# Fitting a nanobody to the strands and loops of MliC

A tyrosine stood out in this site, set on a strand where its ring offered the binder a packing surface and its hydroxyl a hydrogen bond. It belonged to the target, membrane-bound lysozyme inhibitor of c-type lysozyme (MliC) from *Roseibium aggregatum*.

Target sequence: MEKINPALRQLFAVLGLFVMVTNAAAQSLSMICENPGREYQVTYTLGNREIIVNPDTEQTRYRVLAVEEAEGKLIVAAQTPNGGPAVRVHFRPYRKMEYFVDGQVFQTDGCY

Starting nanobody: EVQLVESGGGLVQAGGSLRLSCVASGITLGDGLNAWYRQPPGNERDWVATIYKSTIKYADSVKGRFTVSRDNAKNTLYLQMNSLEPEDTATYYCWDQRFQIWGQGTLVTVSS

In silico complex, binder last:
């Protein structure tokens, strides 16, 4: 809960007693990625700290481990709990999904 | 048209063994990372094992009891489960990372 939307912070300060509404739990970023066989949706849910592949269907879930958000970058490292498959999801400056085994990228899917 | 079809599940007594199979069609398994997951009744899907080329990984709860393997000539992923315990009761799913697809699952019930 490090960053509150400045507009919400200002509204709270002016009106005093309004219930503070944060957008962090509702915020998500989505993109479409392609592999040789299909397109798939990748969604980052900021409040729940998850990467979800195809959230409306069979869902593959990754727990966010780290977020790099600086200098025009937004890159999210995530892994299936208990040591499972890991991904690094790039939303900015270029959209892509990287897949890992043993700390090495073995597949990169373009996204848009 | 791309499918993963699991089989080999059933009822087994604690201490017993089962071998699960996952036959792929429309994709070639030898090129990518494959995994087994399981979903215990009333719980979320948990990662079990991963195979990518010569790299094989297991969740701590199954190490030493389960063995994942892949027969590229038969386009089939296997999970050999030994020393089964009641907590291994779950629907087991195979997963293909390259195409982001799941099989339909096969139920394993381990009775005490």
């Amino acid at each position: 809960m490090e960053k509150i939307n400045p507009a919400l912070r200002q509204l709270f300060a002016v009106l005093g007693l309004f219930v503070m509404v944060t957008n962090a739990a509702a915020q998500s970023l989505s993109m479409i990625c392609e592999n040789p066989g299909r397109e798939y949706q990748v969604t980052y849910t900021l409040g729940n700290r998850e990467i979800i592949v195809n959230p409306d269907t069979e869902q593959t879930r990754y727990r966010v481990l780290a977020v790099e958000e600086a200098e025009g970058k937004l890159i999210v490292a995530a892994q299936t709990p208990n040591g499972g498959p890991a991904v690094r999801v790039h939303f900015r400056p270029y959209r892509k999904m990287e897949y890992f085994v043993d700390g090495q990228v073995f597949q990169t899917d373009g996204c848009y | 048209e791309v499918q993963l079809v699991e089989s080999g599940g059933g009822l087994v007594q604690a201490g017993g063994s089962l071998r699960l199979s996952c036959v792929a069609s429309g994709i070639t398994l030898g090129d990518g990372l494959n995994a087994w997951y399981r979903q215990p009744p009333g719980n979320e899907r948990d990662w079990v094992a991963t195979i990518y080329k010569s790299t094989i990984k297991y969740a701590d709860s199954v190490k030493g009891r389960f063995t994942v393997s892949r027969d590229n000539a038969k386009n089939t992923l296997y999970l050999q489960m030994n020393s089964l315990e009641p907590e291994d009761t779950a629907t087991y799913y195979c997963w293909d990372q390259r195409f982001q697809i799941w099989g339909q699952g096969t139920l394993v019930t381990v009775s005490s």

All structures and binding effects here were computed rather than measured, and may be mistaken. Numbering is sequential along each chain, not by an antibody scheme.

That tyrosine, target Tyr99, met the binder's CDR3. CDR1 and CDR2 leaned on target Val101 and Phe106, while framework Tyr37 and Trp47 lay along the target's Thr80–Pro85 stretch. Each candidate was built on, and compared with, the best design so far, the incumbent.

## p.Asp31Asn

The p.Asp31Asn candidate probably bound more strongly, by prediction, and became the incumbent. Neither CDR1 side chain touched the target steadily. Elsewhere, the backbone of binder Phe99 gained a hydrogen bond to target Arg38, while binder Thr55 lost one to target Asp102. The contacts left the gain unexplained.

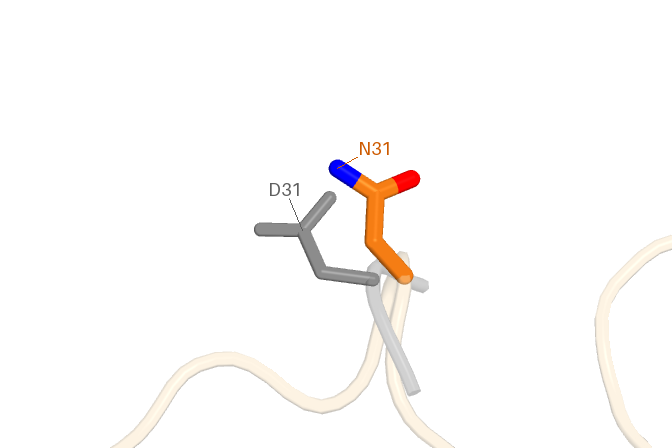
The p.Asp31Asn site, old side chain gray and new orange, with no target residue (blue in other close-ups) near enough to draw. Dashes in these pictures mark polar contacts in a single prediction; the text goes by what most predictions agree on, which may be fewer bonds.

## p.Tyr52Pro and p.Arg98Thr

In silico, affinity with p.Tyr52Pro and p.Arg98Thr declined relative to the incumbent. Binder Tyr52 had rested on target Val101 and Phe106; proline hardly reached the surface. Binder Thr98 shifted its backbone hydrogen bond from target Asn35 to Gln107. Lost aromatic packing seemed a plausible cause, though neither mutation was isolated.

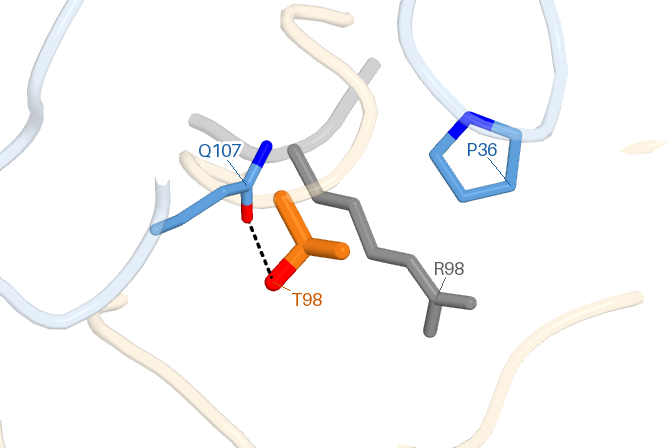
The p.Arg98Thr site with target Pro36 and Gln107.

## p.Tyr52Trp and p.Lys57Asn

The predicted effect of p.Tyr52Trp with p.Lys57Asn, both in CDR2, was strongly unfavorable for binding. Tryptophan still covered target Val101 and Phe106, but asparagine gave up lysine's packing and salt bridge with target Asp102. Either that loss or the larger ring could have been responsible.

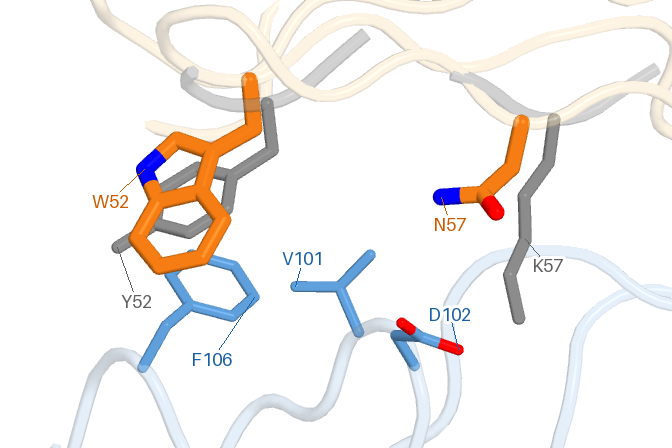
Mutations p.Tyr52Trp and p.Lys57Asn with target Val101, Asp102 and Phe106.

## p.Arg98Tyr and p.Phe99Gly

Introduced into CDR3, p.Arg98Tyr and p.Phe99Gly improved the computed affinity and were carried forward. Backbone hydrogen bonds to target Asn35 and Arg38 survived. The tyrosine also lay against target Asn35 and Gly37, hydrogen-bonding to the latter's backbone. It apparently took over the departed phenylalanine's surface, where a target glycine left room for a ring.

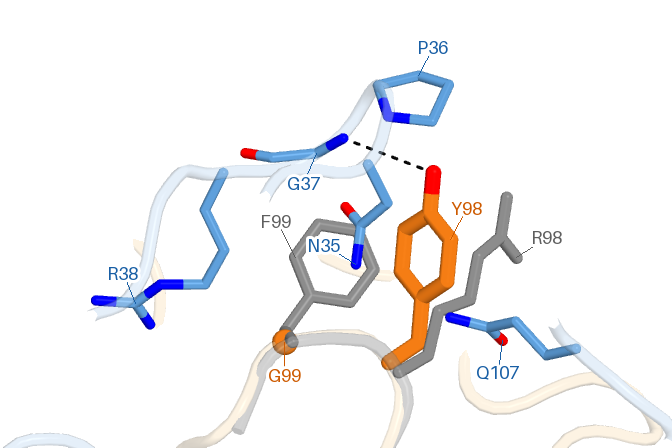
Mutations p.Arg98Tyr and p.Phe99Gly beside target Asn35 through Arg38.

## p.Tyr52Asn and p.Tyr98Ile

The candidate with p.Tyr52Asn and p.Tyr98Ile was predicted to bind less strongly. Binder Asn52 kept target Phe106 but lost Val101, and binder Ile98 kept target Asn35 but lost Gly37. Each replacement seemed to cover only part of what a tyrosine had spanned.

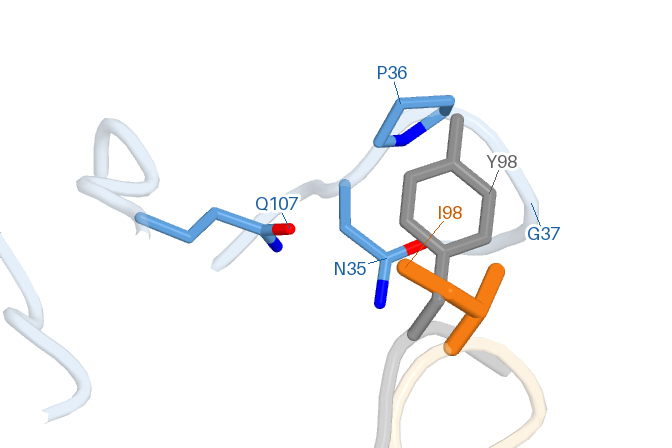
The p.Tyr98Ile site with target Asn35, Pro36 and Gly37.

## p.Tyr52Phe and p.Gly99Leu

In silico, p.Tyr52Phe with p.Gly99Leu was on par with the incumbent, which stayed. Phenylalanine preserved the packing against target Val101 and Phe106, suggesting that the hydroxyl was dispensable. Leucine kept the backbone bond to target Arg38 and added contact with target Gly37 and Arg38, without net benefit.

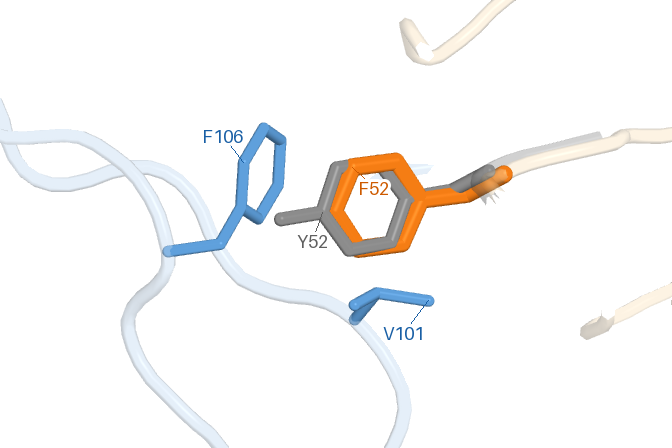
The p.Tyr52Phe site with target Val101 and Phe106.

## p.Gln100Tyr

The modelled effect of p.Gln100Tyr in CDR3 was strongly unfavorable. Glutamine had nestled against target Tyr40 and Val53 and hydrogen-bonded to target Tyr99. The ring packed more widely but bonded to target Thr60 instead, and binder Gln97 lost its bond to target Gln107. Extra packing apparently could not repay the disturbed polar contacts.

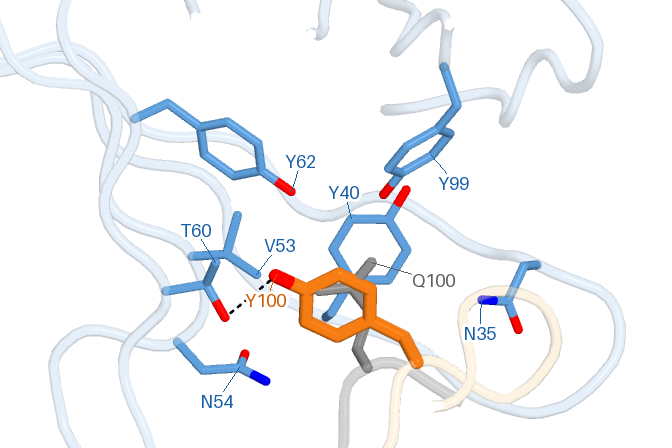
The p.Gln100Tyr site among target Tyr40, Val53, Thr60 and Tyr99.

## p.Gly32Asn

Introduced into CDR1, p.Gly32Asn left predicted affinity about the same and was not kept. Neither residue held a steady target contact. The salt bridge from binder Arg45 to target Glu58 disappeared, which suggested that it mattered little.

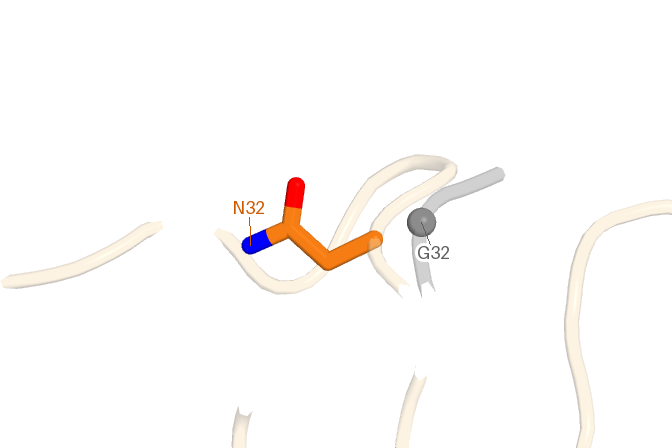
The p.Gly32Asn site, with no target residue near enough to draw.

## p.Thr50Leu and p.Gln97Ala

The candidate with p.Thr50Leu and p.Gln97Ala was expected to bind far less strongly. Leucine in CDR2 settled onto target Pro85, which threonine had only grazed. Alanine, however, surrendered glutamine's packing against target Tyr99 and Phe106 and its hydrogen bond to target Gln107, making that truncation the likelier culprit.

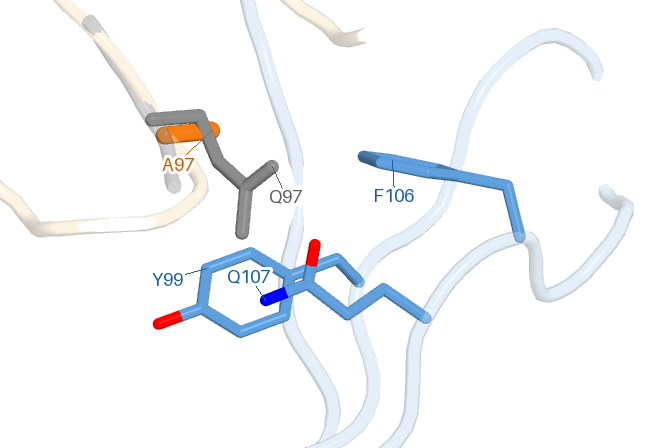
The p.Gln97Ala site with target Tyr99, Phe106 and Gln107.

## p.Thr50Gln and p.Tyr98Pro

In silico, affinity with p.Thr50Gln and p.Tyr98Pro fell far below the incumbent's. Binder Gln50 merely skimmed the target. Proline kept the backbone bond to target Asn35 but left target Gly37 for Phe106 and Gln107; its constrained backbone may also have strained CDR3.

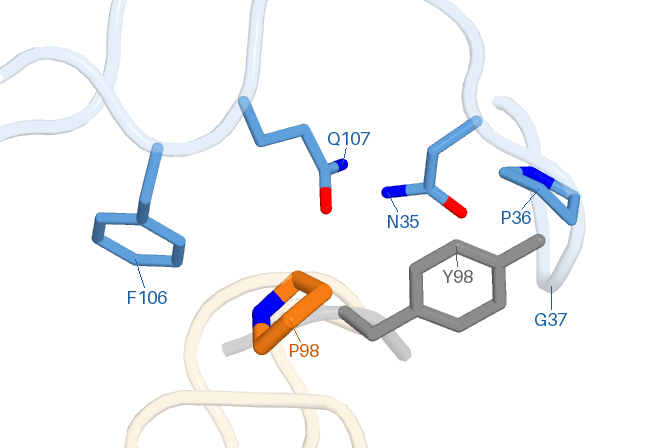
The p.Tyr98Pro site with target Asn35, Gly37, Phe106 and Gln107.

## p.Tyr98Gly

The computed effect of p.Tyr98Gly was unfavorable for binding. The backbone bond to target Asn35 remained, but the packing against target Asn35 and Gly37 went, as did the hydrogen bond to Gly37. This lone mutation argued that the tyrosine's side chain contributed.

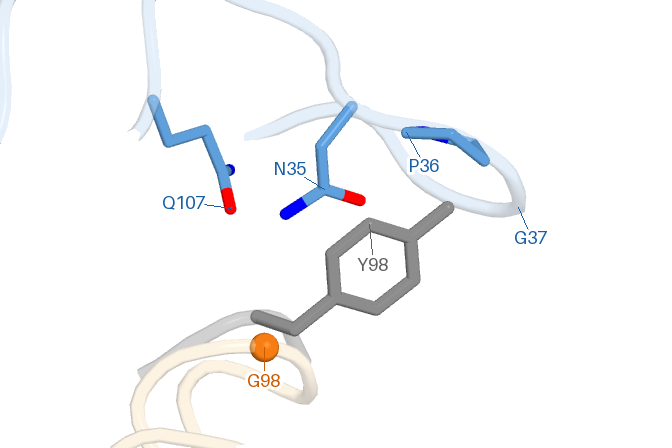
The p.Tyr98Gly site with target Asn35, Pro36 and Gly37.

## p.Trp95Tyr and p.Gly99Gln

Introduced into CDR3, p.Trp95Tyr and p.Gly99Gln compromised predicted affinity. Tryptophan had bridged target Thr60 and Pro85, hydrogen-bonding to the former, whereas the smaller tyrosine found no steady contact. Glutamine touched target Gly37 but lost the backbone bond to target Arg38. Either loss might have explained the decline.

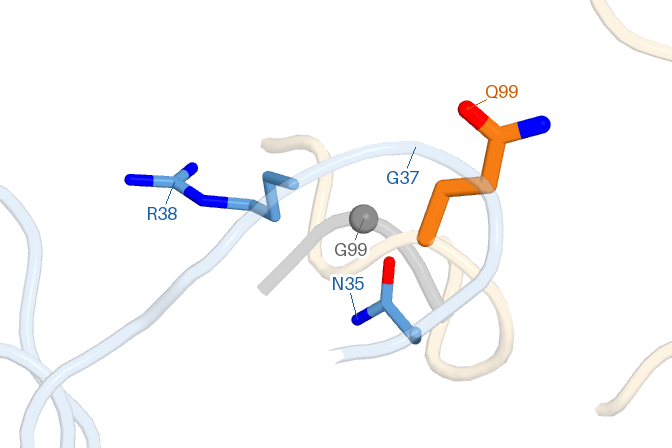
The p.Gly99Gln site with target Asn35, Gly37 and Arg38.

## p.Lys57Leu and p.Gln100Tyr

The candidate with p.Lys57Leu and p.Gln100Tyr probably bound more strongly, as modelled, and became the incumbent. Leucine traded the salt bridge with target Asp102 for packing. Binder Tyr100 sat among target Tyr40, Val53, Thr60, Tyr62 and Tyr99, retaining glutamine's hydrogen bond to Tyr99 and adding one to Tyr62.

Alone, the same tyrosine had fared far worse, so its value apparently depended on binder Leu57. The contacts did not reveal how the positions were coupled.

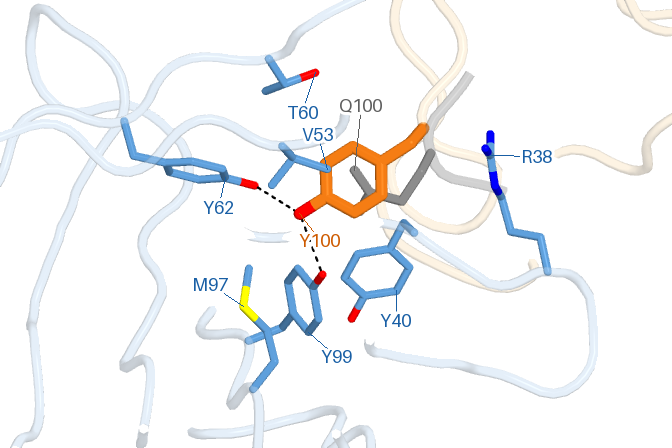
The p.Gln100Tyr site among target Tyr40, Val53, Thr60, Tyr62 and Tyr99.

## p.Thr55Lys

In silico, p.Thr55Lys in CDR2 roughly matched the incumbent and was not kept. Lysine still touched target Val101 and added a salt bridge to target Asp102. Surface ion pairs often barely repay their desolvation, which may have applied here.

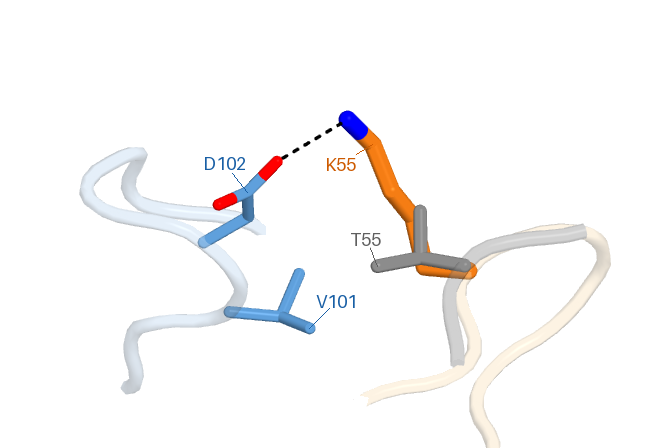
The p.Thr55Lys site with target Val101 and Asp102.

## p.Leu33Val

The predicted effect of p.Leu33Val in CDR1 was about neutral, so leucine stayed. The shorter valine held target Phe106 but no longer reached target Pro85, a contact that therefore looked expendable.

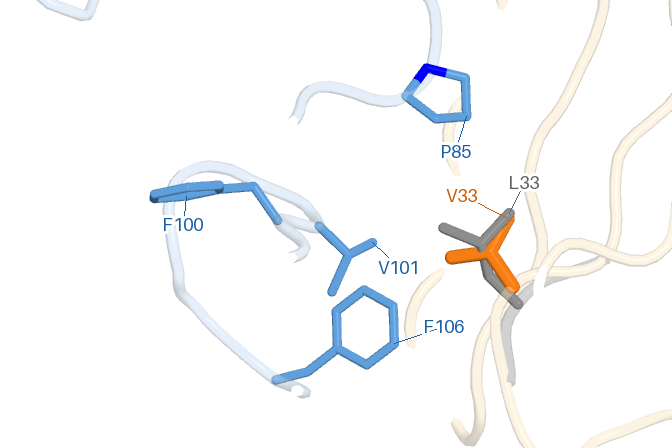
The p.Leu33Val site with target Pro85 and Phe106.

## p.Gln97Lys and p.Tyr98Ala

Introduced together, p.Gln97Lys and p.Tyr98Ala lowered the computed affinity. Lysine stayed on target Tyr99 and formed a salt bridge with target Asp109, but released target Phe106 and Gln107. Alanine retained only the backbone bond to target Asn35. The new ion pair seemingly could not offset those losses.

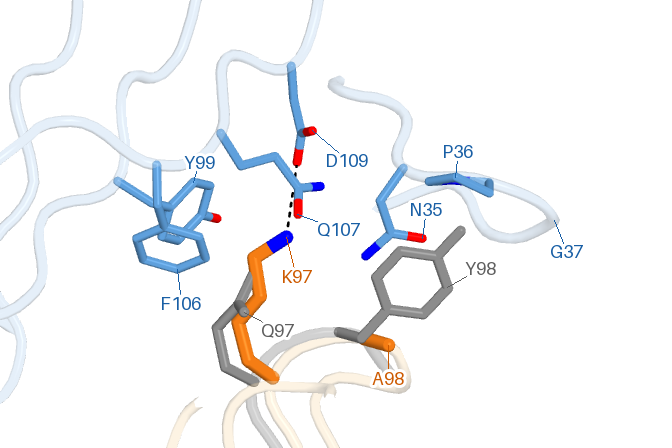
Mutations p.Gln97Lys and p.Tyr98Ala with target Asn35, Tyr99, Phe106, Gln107 and Asp109.

## p.Tyr98Asn and p.Gly99Asn

The candidate with p.Tyr98Asn and p.Gly99Asn was predicted to bind far less strongly. Binder Asn98 lost the ring's packing along target Asn35 to Gly37, and binder Asn99 lost the backbone bond to target Arg38. Weakening neighboring anchors together probably loosened this part of CDR3.

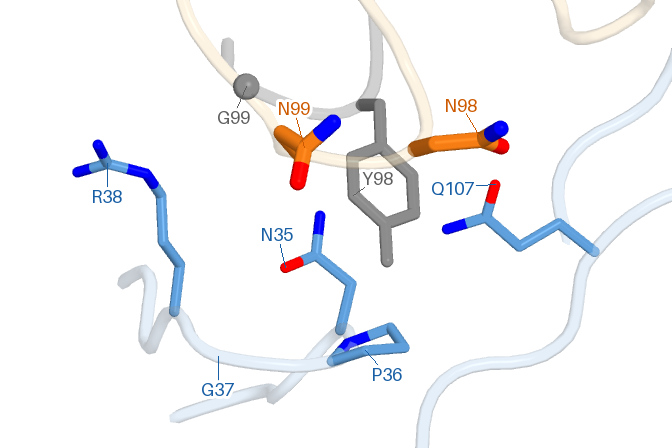
Mutations p.Tyr98Asn and p.Gly99Asn beside target Asn35 through Arg38.

## p.Gly99Asp and p.Ile101Thr

In silico, p.Gly99Asp with p.Ile101Thr was level with the incumbent, which remained. Aspartate replaced the backbone bond to target Arg38 with packing and a salt bridge, perhaps an even exchange. Threonine, like isoleucine, only brushed target Glu58.

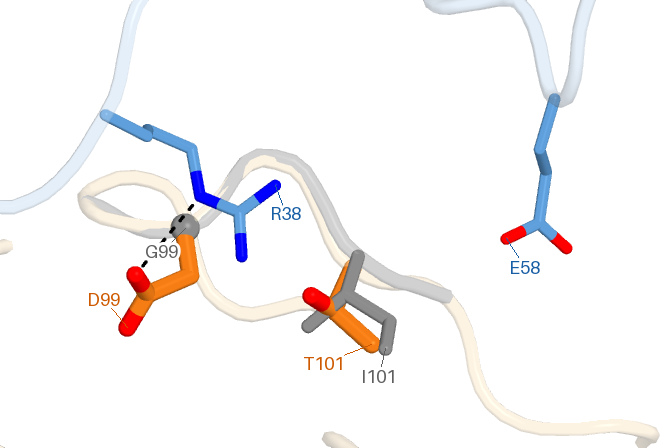
Mutations p.Gly99Asp and p.Ile101Thr with target Arg38 and Glu58.

## p.Tyr98Arg and p.Tyr100Asp

The modelled effect of p.Tyr98Arg with p.Tyr100Asp was unfavorable. Arginine abandoned target Asn35 to Gly37 for a backbone bond to target Arg38. Aspartate touched target Val53 and bonded to Thr60, but lost target Tyr40, Tyr62 and Tyr99. A short carboxylate was presumably ill suited to those aromatic surroundings.

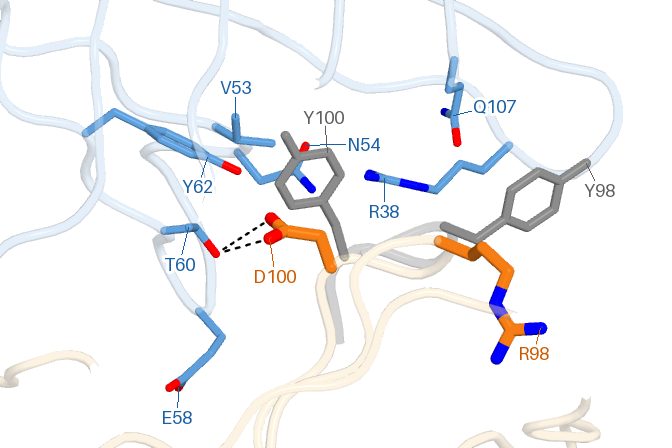
Mutations p.Tyr98Arg and p.Tyr100Asp with target Arg38, Val53, Thr60 and Tyr62.

## What MliC wanted from a binder

The best design carried p.Asp31Asn, p.Lys57Leu, p.Arg98Tyr, p.Phe99Gly and p.Gln100Tyr. It was predicted to bind far better than the start, with a confidently modelled interface.

Final sequence: EVQLVESGGGLVQAGGSLRLSCVASGITLGNGLNAWYRQPPGNERDWVATIYKSTILYADSVKGRFTVSRDNAKNTLYLQMNSLEPEDTATYYCWDQYGYIWGQGTLVTVSS

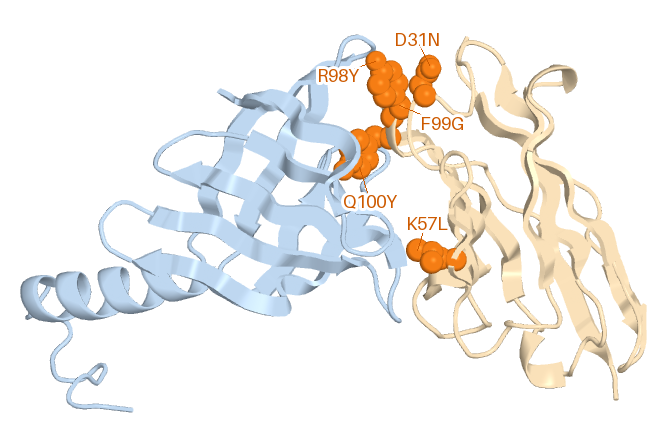
The final complex, target pale blue and binder pale orange, with side chains that differ from the start as orange spheres.

The predictions favored an aromatic CDR3: binder Trp95 across target Thr60 and Pro85, binder Tyr98 along target Asn35 to Gly37, and binder Tyr100 bonded to target Tyr62 and Tyr99, this last succeeding only alongside binder Leu57. They also favored binder Gln97, long enough to reach target Phe106 and polar enough to bond to Gln107. Binder position 99 appeared to tolerate glycine, leucine or aspartate, each of which engaged target Arg38.

Outside CDR3, they favored tyrosine or phenylalanine at binder position 52 and leucine or valine at 33, both against target Phe106, plus the unexplained binder Asn31. Framework Tyr37, Trp47 and Trp102 made contacts but were never varied. The predictions discouraged combinations that shortened the anchoring side chains or replaced them with proline, and gave little reason to chase extra salt bridges.